# Nanobody variants against a Rahnella helix-turn-helix protein

The target was a helix-turn-helix domain-containing protein from Rahnella, possibly a single domain of it.

Target sequence: MFAKDYLIIDPSGGGFHRCYEFLRENLNILDPERILIVSSAVDMLMLELLLKKEFKFLKKKSDLVDVERSVEQFIQLQGSAINKEEFNYNITKMEEKVLVMMMSGLSVTSISNILKLSVKTISVHKCNSLRKIGVDASSSSALFFLHKHAVGNRIVR

Starting nanobody, numbered sequentially rather than by an antibody scheme: QLQLVESGGGLVQAGGSMRLSCAASGTILFYRLGWHRQAPGKQRELVARISRVSITYDDSVKGRFTISRDNTKNTVYLQMNSLKVEDTAVYYCAAKERYFYPGEGPKTYWGQGTQVTVSS

Modelled complex:
Amino acid sequence: MFAKDYLIIDPSGGGFHRCYEFLRENLNILDPERILIVSSAVDMLMLELLLKKEFKFLKKKSDLVDVERSVEQFIQLQGSAINKEEFNYNITKMEEKVLVMMMSGLSVTSISNILKLSVKTISVHKCNSLRKIGVDASSSSALFFLHKHAVGNRIVR
Amino acid sequence: QLQLVESGGGLVQAGGSMRLSCAASGTILFYRLGWHRQAPGKQRELVARISRVSITYDDSVKGRFTISRDNTKNTVYLQMNSLKVEDTAVYYCAAKERYFYPGEGPKTYWGQGTQVTVSS
């Protein structure tokens, strides 16, 4: 009989969109408690917001020895209960679409052209969604702010 | 180092209401936040926990207490209604890291606590 497998995912290495789509398509069969996401803090925030699931996260490092230790600690910490009551930020489908496209590296102008909505409309969707999660999002610098707070005094990818 | 400061505790009659606040010294976006309490002679126990996507309550407070957060003010709240003498305790705000650093497990930061006393 197979033991249940652990899954380690690095969204920054394969693109945020691919990680998001993979998880979205497979969360009905994957156990979030067995998933460790190696990510930036911004990716963590957006994945949890968009997928509406709590995950375990590891800060991305290039040193394999440190990664191995952290994976061992993650496996040893298995048994944490999944929270029973889900909190929804009421992110609309359009807000979700805009956020995913932005996290995938598309400019507001590119999103405007793809969705056939004005740049102003795209910016409203961005700001509303970021406000709902409690990020002070007056401009494109909101993602920069999140990186700064998550990794100290500089952005690390 | 995240610092947490509780306020809003005090004396209240049974059946009354009280709201606790926990102000954080920095962003709370990346933490699982919660309230714990410790009655005299007892171990500290979870009261309520809130993440970005979920809320959990201890069975003894469910329906009476409400945890909430304001991420822009870096503040966590506990609204306590229909208070009972058994709710008398020191209440602690907690913030648990959601992020493993290589070689380290997640850390929990605690406030100094605020006394809640419920009299009959």
């Amino acid at each position: 009989m197979f033991a249940k497998d652990y899954l380690i995912i690095d969204p920054s290495g394969g693109g945020f969109h691919r990680c998001y789509e993979f998880l979205r398509e497979n969360l009905n069969i994957l156990d979030p408690e067995r998933i460790l996401i190696v990510s930036s803090a911004v990716d963590m925030l957006m994945l949890e917001l968009l997928l509406k699931k709590e995950f375990k996260f590891l800060k991305k490092k290039s040193d394999l020895v440190d990664v191995e230790r952290s994976v061992e600690q993650f496996i040893q910490l298995q048994g944490s209960a999944i929270n029973k009551e889900e909190f929804n930020y009421n992110i609309t489908k359009m807000e979700e679409k805009v956020l995913v496209m932005m996290m995938s590296g598309l400019s507001v102008t590119s999103i405007s052209n793809i969705l056939k909505l004005s740049v102003k409309t795209i910016s409203v969707h961005k700001c509303n969604s970021l406000r709902k999660i409690g990020v002070d999002a007056s401009s494109s610098s909101a993602l920069f702010f999140l990186h700064k707070h998550a990794v100290g005094n500089r952005i690390v990818r | 180092q995240l610092q947490l400061v509780e306020s809003g505790g005090g004396l209240v009659q049974a059946g009354g209401s009280m709201r606790l606040s926990c102000a954080a010294s920095g962003t709370i976006l990346f933490y699982r936040l919660g309230w714990h309490r410790q009655a005299p002679g007892k171990q500290r126990e979870l009261v309520a926990r809130i993440s970005r996507v979920s809320i959990t309550y201890d069975d003894s407070v469910k329906g009476r207490f409400t945890i909430s957060r304001d991420n822009t003010k870096n503040t966590v709240y506990l609204q306590m209604n229909s208070l009972k003498v058994e709710d008398t305790a020191v209440y602690y705000c907690a913030a648990k890291e959601r992020y493993f650093y290589p070689g380290e497990g997640p850390k929990t930061y605690w406030g100094q606590g605020t006394q809640v006393t419920v009299s009959s």

All structures and effects described here were computed, and none was measured by experiment.

## CDR2 and CDR3

The variant I55E/Y57D ranked about level with the starting design, which remained the reference. The start could not be placed reliably on the target. In the variant, binder E55 hydrogen-bonded to target N83, while binder D57 found no lasting partner.

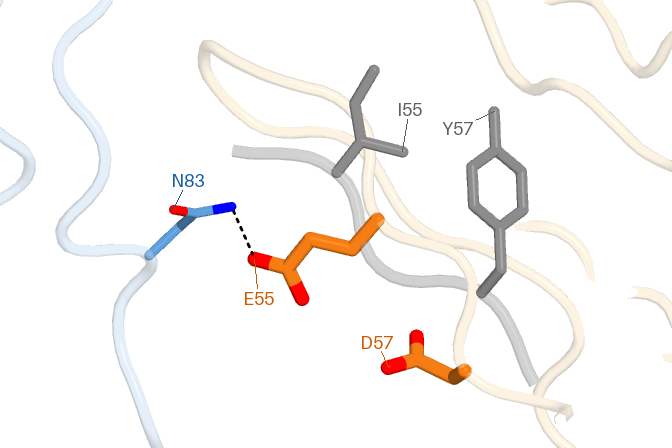
I55E/Y57D near target N83, with the old binder laid onto the new pose, old side chains gray, new ones orange and target residues blue. In every panel, a dashed line is a polar contact in that particular model; some don't hold up in repeat predictions, and the text doesn't count them.

T56F/E104R also left predicted affinity essentially unchanged and was not kept. Adding an aromatic ring to CDR2 and reversing a charge in CDR3 still gave no well-defined binding mode.

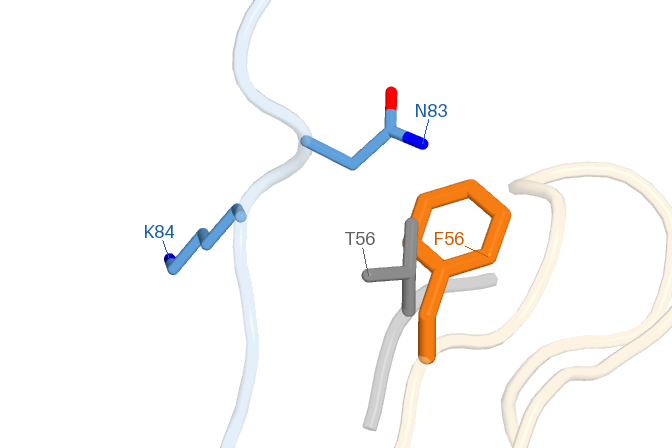
T56F near target N83 and K84.

With R52L/P102Q, predicted binding was much stronger, and this variant became the reference. A defined pose emerged, with binder L52 against target L45, L49 and Y89 and its backbone hydrogen-bonded to Y89. Binder Q102 rested on target D66. Leucine probably suited that hydrophobic patch better than a charged arginine, although the loss of proline may also have contributed.

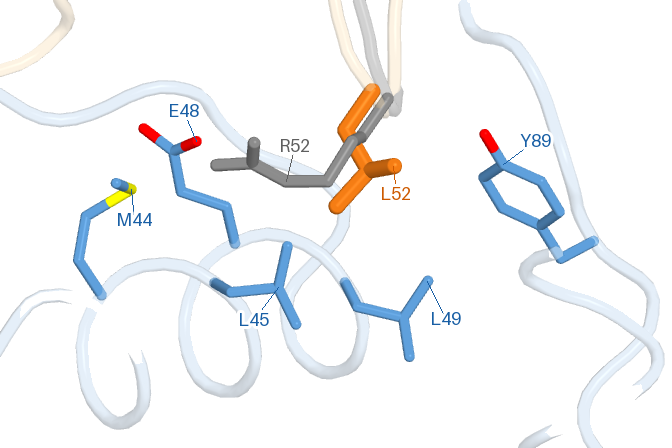
R52L among target L45, L49 and Y89.

L29V/T56L/R98F made little difference to computed binding, so the reference stood. Binder R98 had touched target M44, formed a salt bridge with E48 and hydrogen-bonded to the F55 backbone. Phenylalanine lay against target M44 and L45, while binder R32 took over both polar contacts, which may have offset their loss. Binder V29 and L56 reached target L45 and I82, respectively.

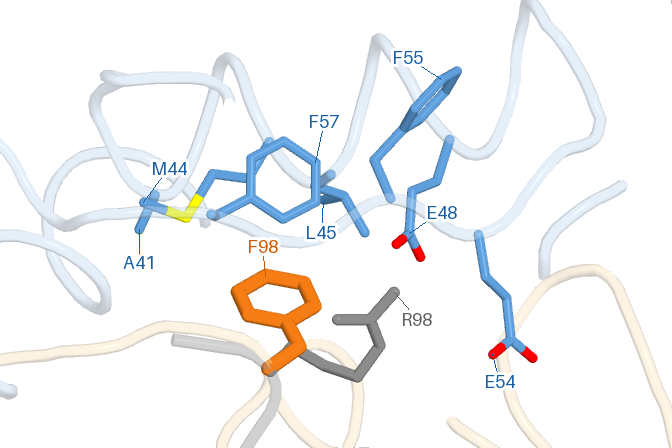
R98F beside target M44, L45, E48 and F55.

S54R/F100Y/Q102K was computed to be neutral and was set aside. Binder S54 had only grazed the target. Arginine there paired with target E54 but also approached K84, so attraction and repulsion may have balanced. Binder Y100 kept most of the phenylalanine's packing and added a backbone hydrogen bond to target K59, while binder K102 stayed on target D66.

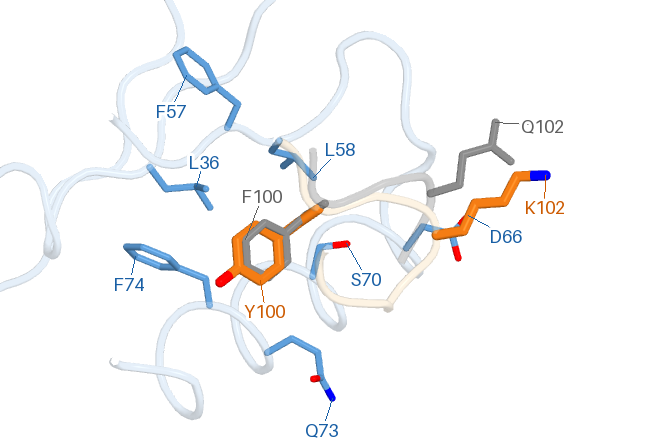
F100Y/Q102K with target L36, F57, D66, Q73 and F74.

## The CDR2 turn and neighboring loops

Predicted affinity was lower for Y31Q/V53G/Y57K, which was dropped. Binder V53 had leaned on target K52 and K53 and shared a backbone hydrogen bond with F87, and glycine lost these contacts. Binder positions 31 and 57 had little or no contact before or after, so the smaller, more flexible residue at 53 was the likeliest cause.

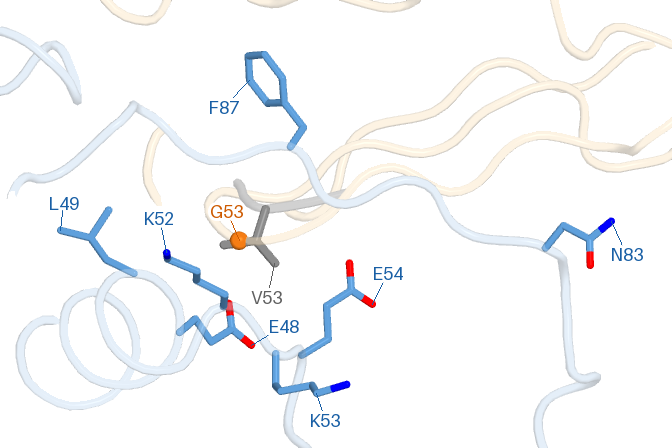
V53G near target K52, K53 and F87.

V53N/E97S likewise ranked lower than the reference. Binder N53 kept target K52 and the F87 backbone bond and added a hydrogen bond to the E48 backbone, but lost K53. Neither residue at binder position 97 engaged the target steadily. The extra polar bond may not have repaid the loss of valine's nonpolar packing.

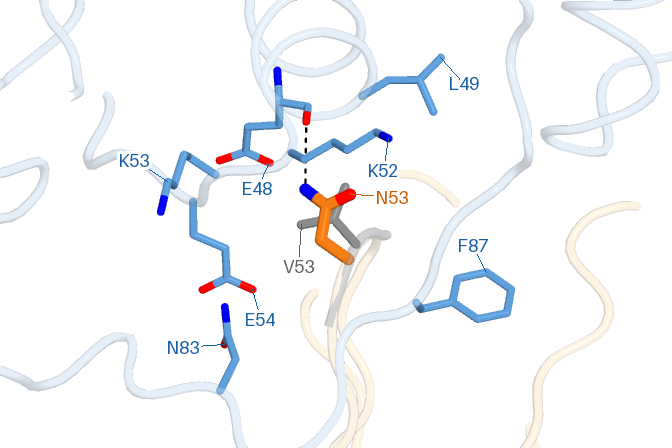
V53N near target E48, K52, K53 and F87.

## Around the CDR3 aromatic contact

F100Y/Q102A left predicted binding about where it was and was not adopted. Binder Y100 stayed against target K56, F74 and L77, gave up L36 and Q73, and bonded to the backbone of K59 as well as F57. Binder A102 still touched target D66. Either ring seemed acceptable at 100, and the glutamine amide at 102 seemed dispensable.

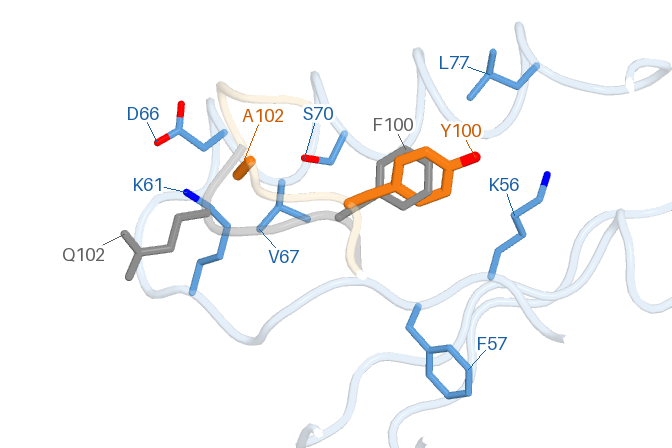
F100Y/Q102A with target K56, F57, D66 and L77.

Computed binding went down sharply with L29F/E97D/F100P, which was discarded. No reliable pose remained. In the reference, binder L29 and E97 had contributed little contact, whereas F100 lay among target L36, K56, Q73, F74 and L77 and paired with the F57 backbone. Proline lacks both an aromatic ring and a backbone NH, a plausible explanation, though it was not tested alone.

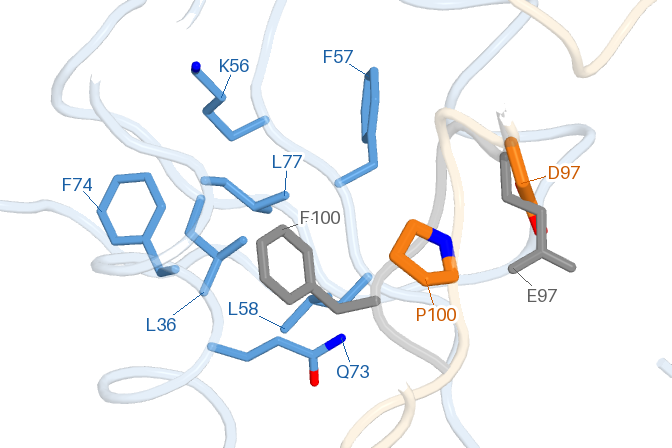
F100P/E97D near target L36, F57, Q73, F74 and L77.

I55T/R98P was computed to be favorable, and both replacements were carried forward. Like isoleucine, binder T55 contacted target F87 and bonded to the E85 backbone. Binder P98 kept target M44 but gave up arginine's polar contacts, while binder R32 gained a salt bridge to target E48 and packing against E54. A similar handover had accompanied R98F without benefit, so the contacts did not fully explain the gain.

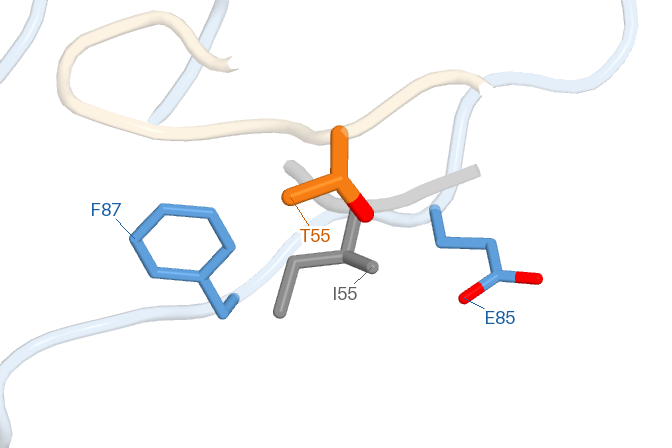
I55T beside target E85 and F87.

## The surface around target L45, E48 and E54

L52V/G103L ranked far lower than the new reference. The shorter valine kept target L45 and the backbone bond to Y89 but no longer packed against L49 or Y89. Binder position 103 exchanged a backbone hydrogen bond to target Q73 for contact with D66, and binder R32 lost its salt bridge to target E54. Poorer coverage of the hydrophobic patch, loss of glycine's flexibility, or both could have been responsible.

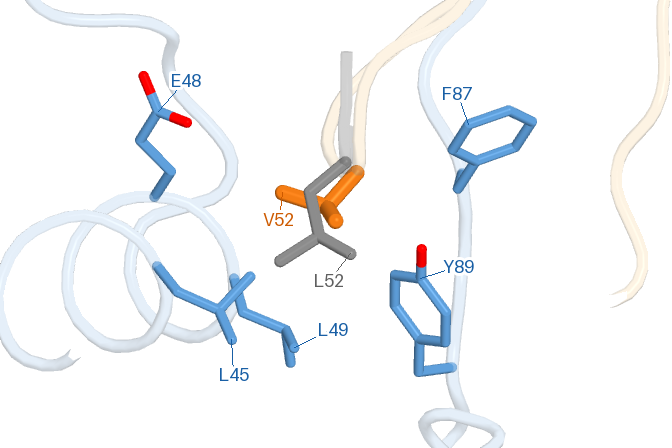
L52V among target L45, L49 and Y89.

For R32N/R49W/T56Q, predicted binding was much weaker, and the reference held. Binder R32 had formed salt bridges with target E48 and E54 and bonded to the F55 backbone, and binder R49 had also paired with E54. Neither successor made steady contact, while binder Q56 settled against target I82. Leaving the acidic patch without these positive partners was the probable cost.

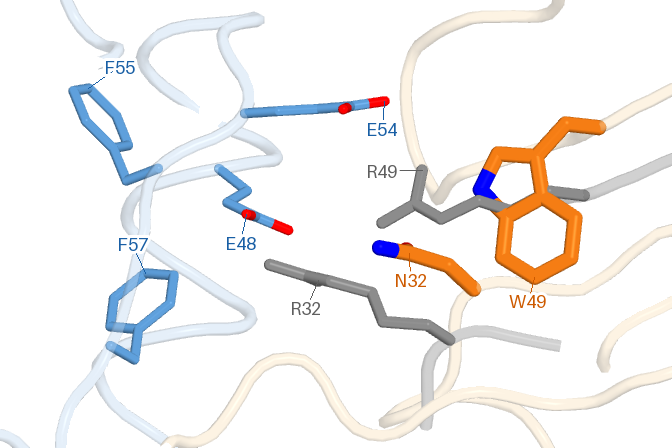
R32N/R49W with target E48, E54 and F55.

## The CDR3 tip

Predicted affinity was higher with Y101E/Q102V/E104D, which became the reference. Binder Y101 had rested on target K59, whereas glutamate lay against K61. Binder V102 packed against target R69, replacing glutamine's contact with D66 and backbone bond to R69. Binder position 104 went from grazing target Q73 to having no steady partner. An acidic residue may have suited this basic stretch, but no salt bridge appeared and no single replacement could be credited.

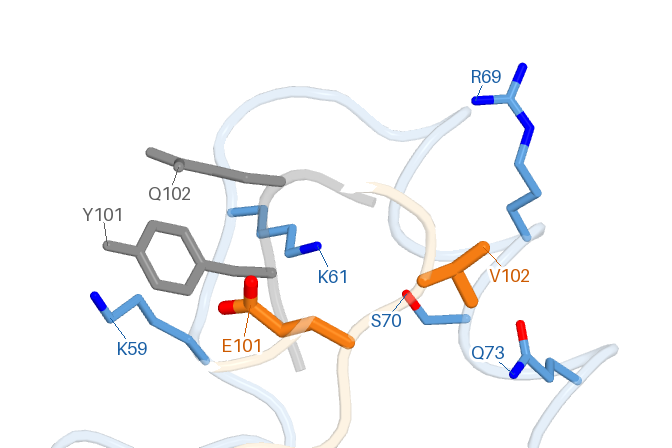
Q102V/Y101E near target K59, K61 and R69, with the old binder laid onto the new pose.

## The CDR2 core and flanking contacts

S51Y/T56Q was computed to be strongly unfavorable and was not kept. Binder S51 had hydrogen-bonded to target E54, while tyrosine bonded to E48 and the pose shifted. Binder R49 lost its salt bridge to target E54, and binder R32 its bond to target F55. With binder position 56 still peripheral, the ring was probably too large for the serine's site.

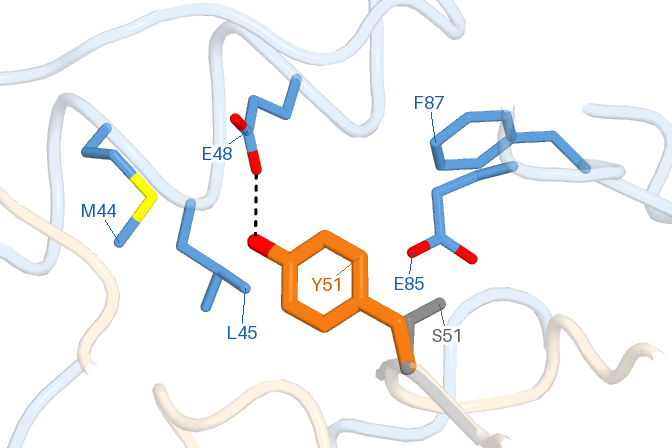
S51Y near target L45, E48 and F87, with the old binder laid onto the new pose.

S54L/P98W also ranked far lower than the reference. Both side chains touched more of the target: leucine reached K53, E54 and K84 as well as E86, and tryptophan reached A41 and L45 as well as M44. However, the serine's hydrogen bond to target E54 vanished, and binder V53 lost target K53 and E54. The added bulk may have displaced more useful contacts.

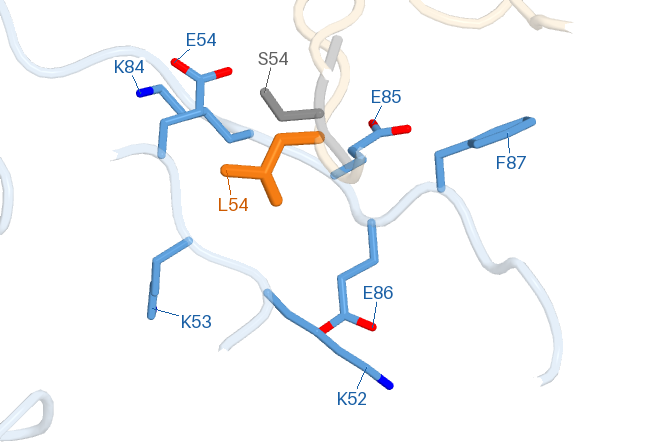
S54L among target K53, E54, K84 and E86.

With L52V/T56Y/Y99R, computed binding went down steeply, leaving the reference in place. Binder V52 again lost packing against target Y89, and binder Y56 reached target I82. Binder R99 gained packing with target A41 and M44 but lost tyrosine's contact with L58 and hydrogen bond to the A41 backbone. Its positive charge beside target K59 may have added to any penalty from valine.

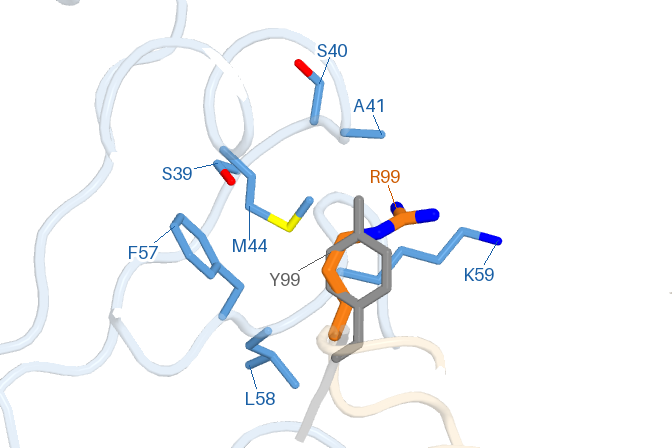
Y99R near target A41, M44, F57, L58 and K59.

Predicted affinity was much lower for L29I/L52N/F100Y, and it was dropped. Binder N52 retained the backbone bond to target Y89 but none of leucine's packing. Binder position 29 moved from target I133 to L45, while binder Y100 matched phenylalanine's contacts. Since tyrosine had been tolerated earlier, a polar amide at the hydrophobic patch was the leading explanation.

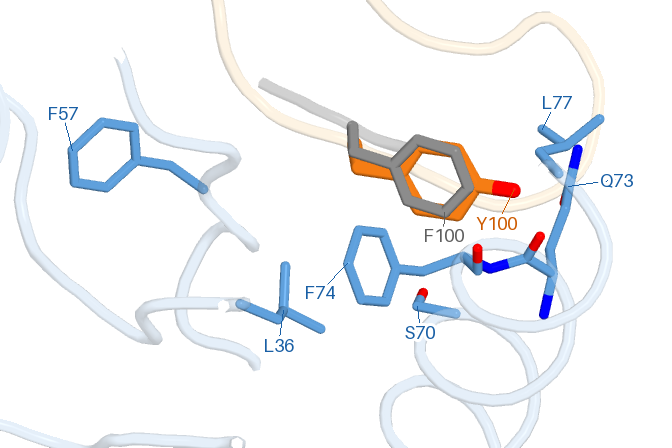
F100Y beside target F57, Q73, F74 and L77.

## The whole interface

The best design carried R52L/I55T/R98P/Y101E/P102V/E104D. Its interface was modelled with confidence, and its predicted binding was much stronger than that of the start.

Final sequence: QLQLVESGGGLVQAGGSMRLSCAASGTILFYRLGWHRQAPGKQRELVARISLVSTTYDDSVKGRFTISRDNTKNTVYLQMNSLKVEDTAVYYCAAKEPYFEVGDGPKTYWGQGTQVTVSS

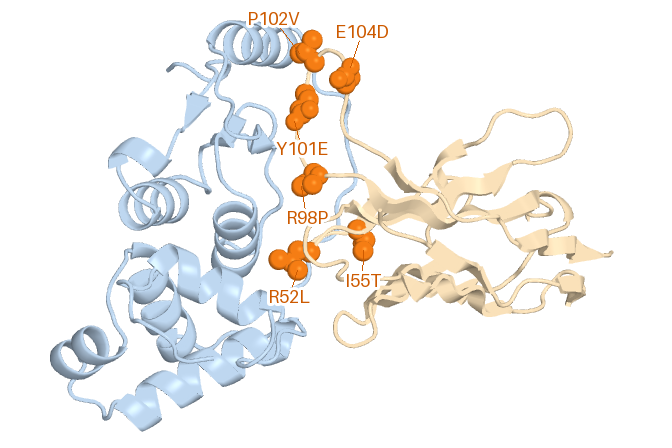
The final complex, with the target pale blue, the binder pale orange and side chains that differ from the start as orange spheres.

The predictions favored hydrophobic anchors combined with matched charges. Binder position 52 was best served by leucine against target L45, L49 and Y89, and position 100 by phenylalanine or tyrosine near target F74. Binder arginines 32 and 49 complemented the acidic patch of target E48 and E54, aided by small hydroxyl side chains at binder 51 and 54. Backbone hydrogen bonds joined binder V53, T55 and F100 to target F87, E85 and F57, respectively. The preferred CDR3 also placed compact P98 on target M44, aromatic Y99 along target F57 to K59, and E101 and V102 by target K61 and R69.

Because replacements came in groups, individual penalties remained inferences. The predictions argued against shorter or polar residues at binder 52, glycine or asparagine at 53, removal of both arginines, arginine at 99 and proline at 100. They also disfavored added bulk at 51, or at 54 and 98 together, even where it created new contacts.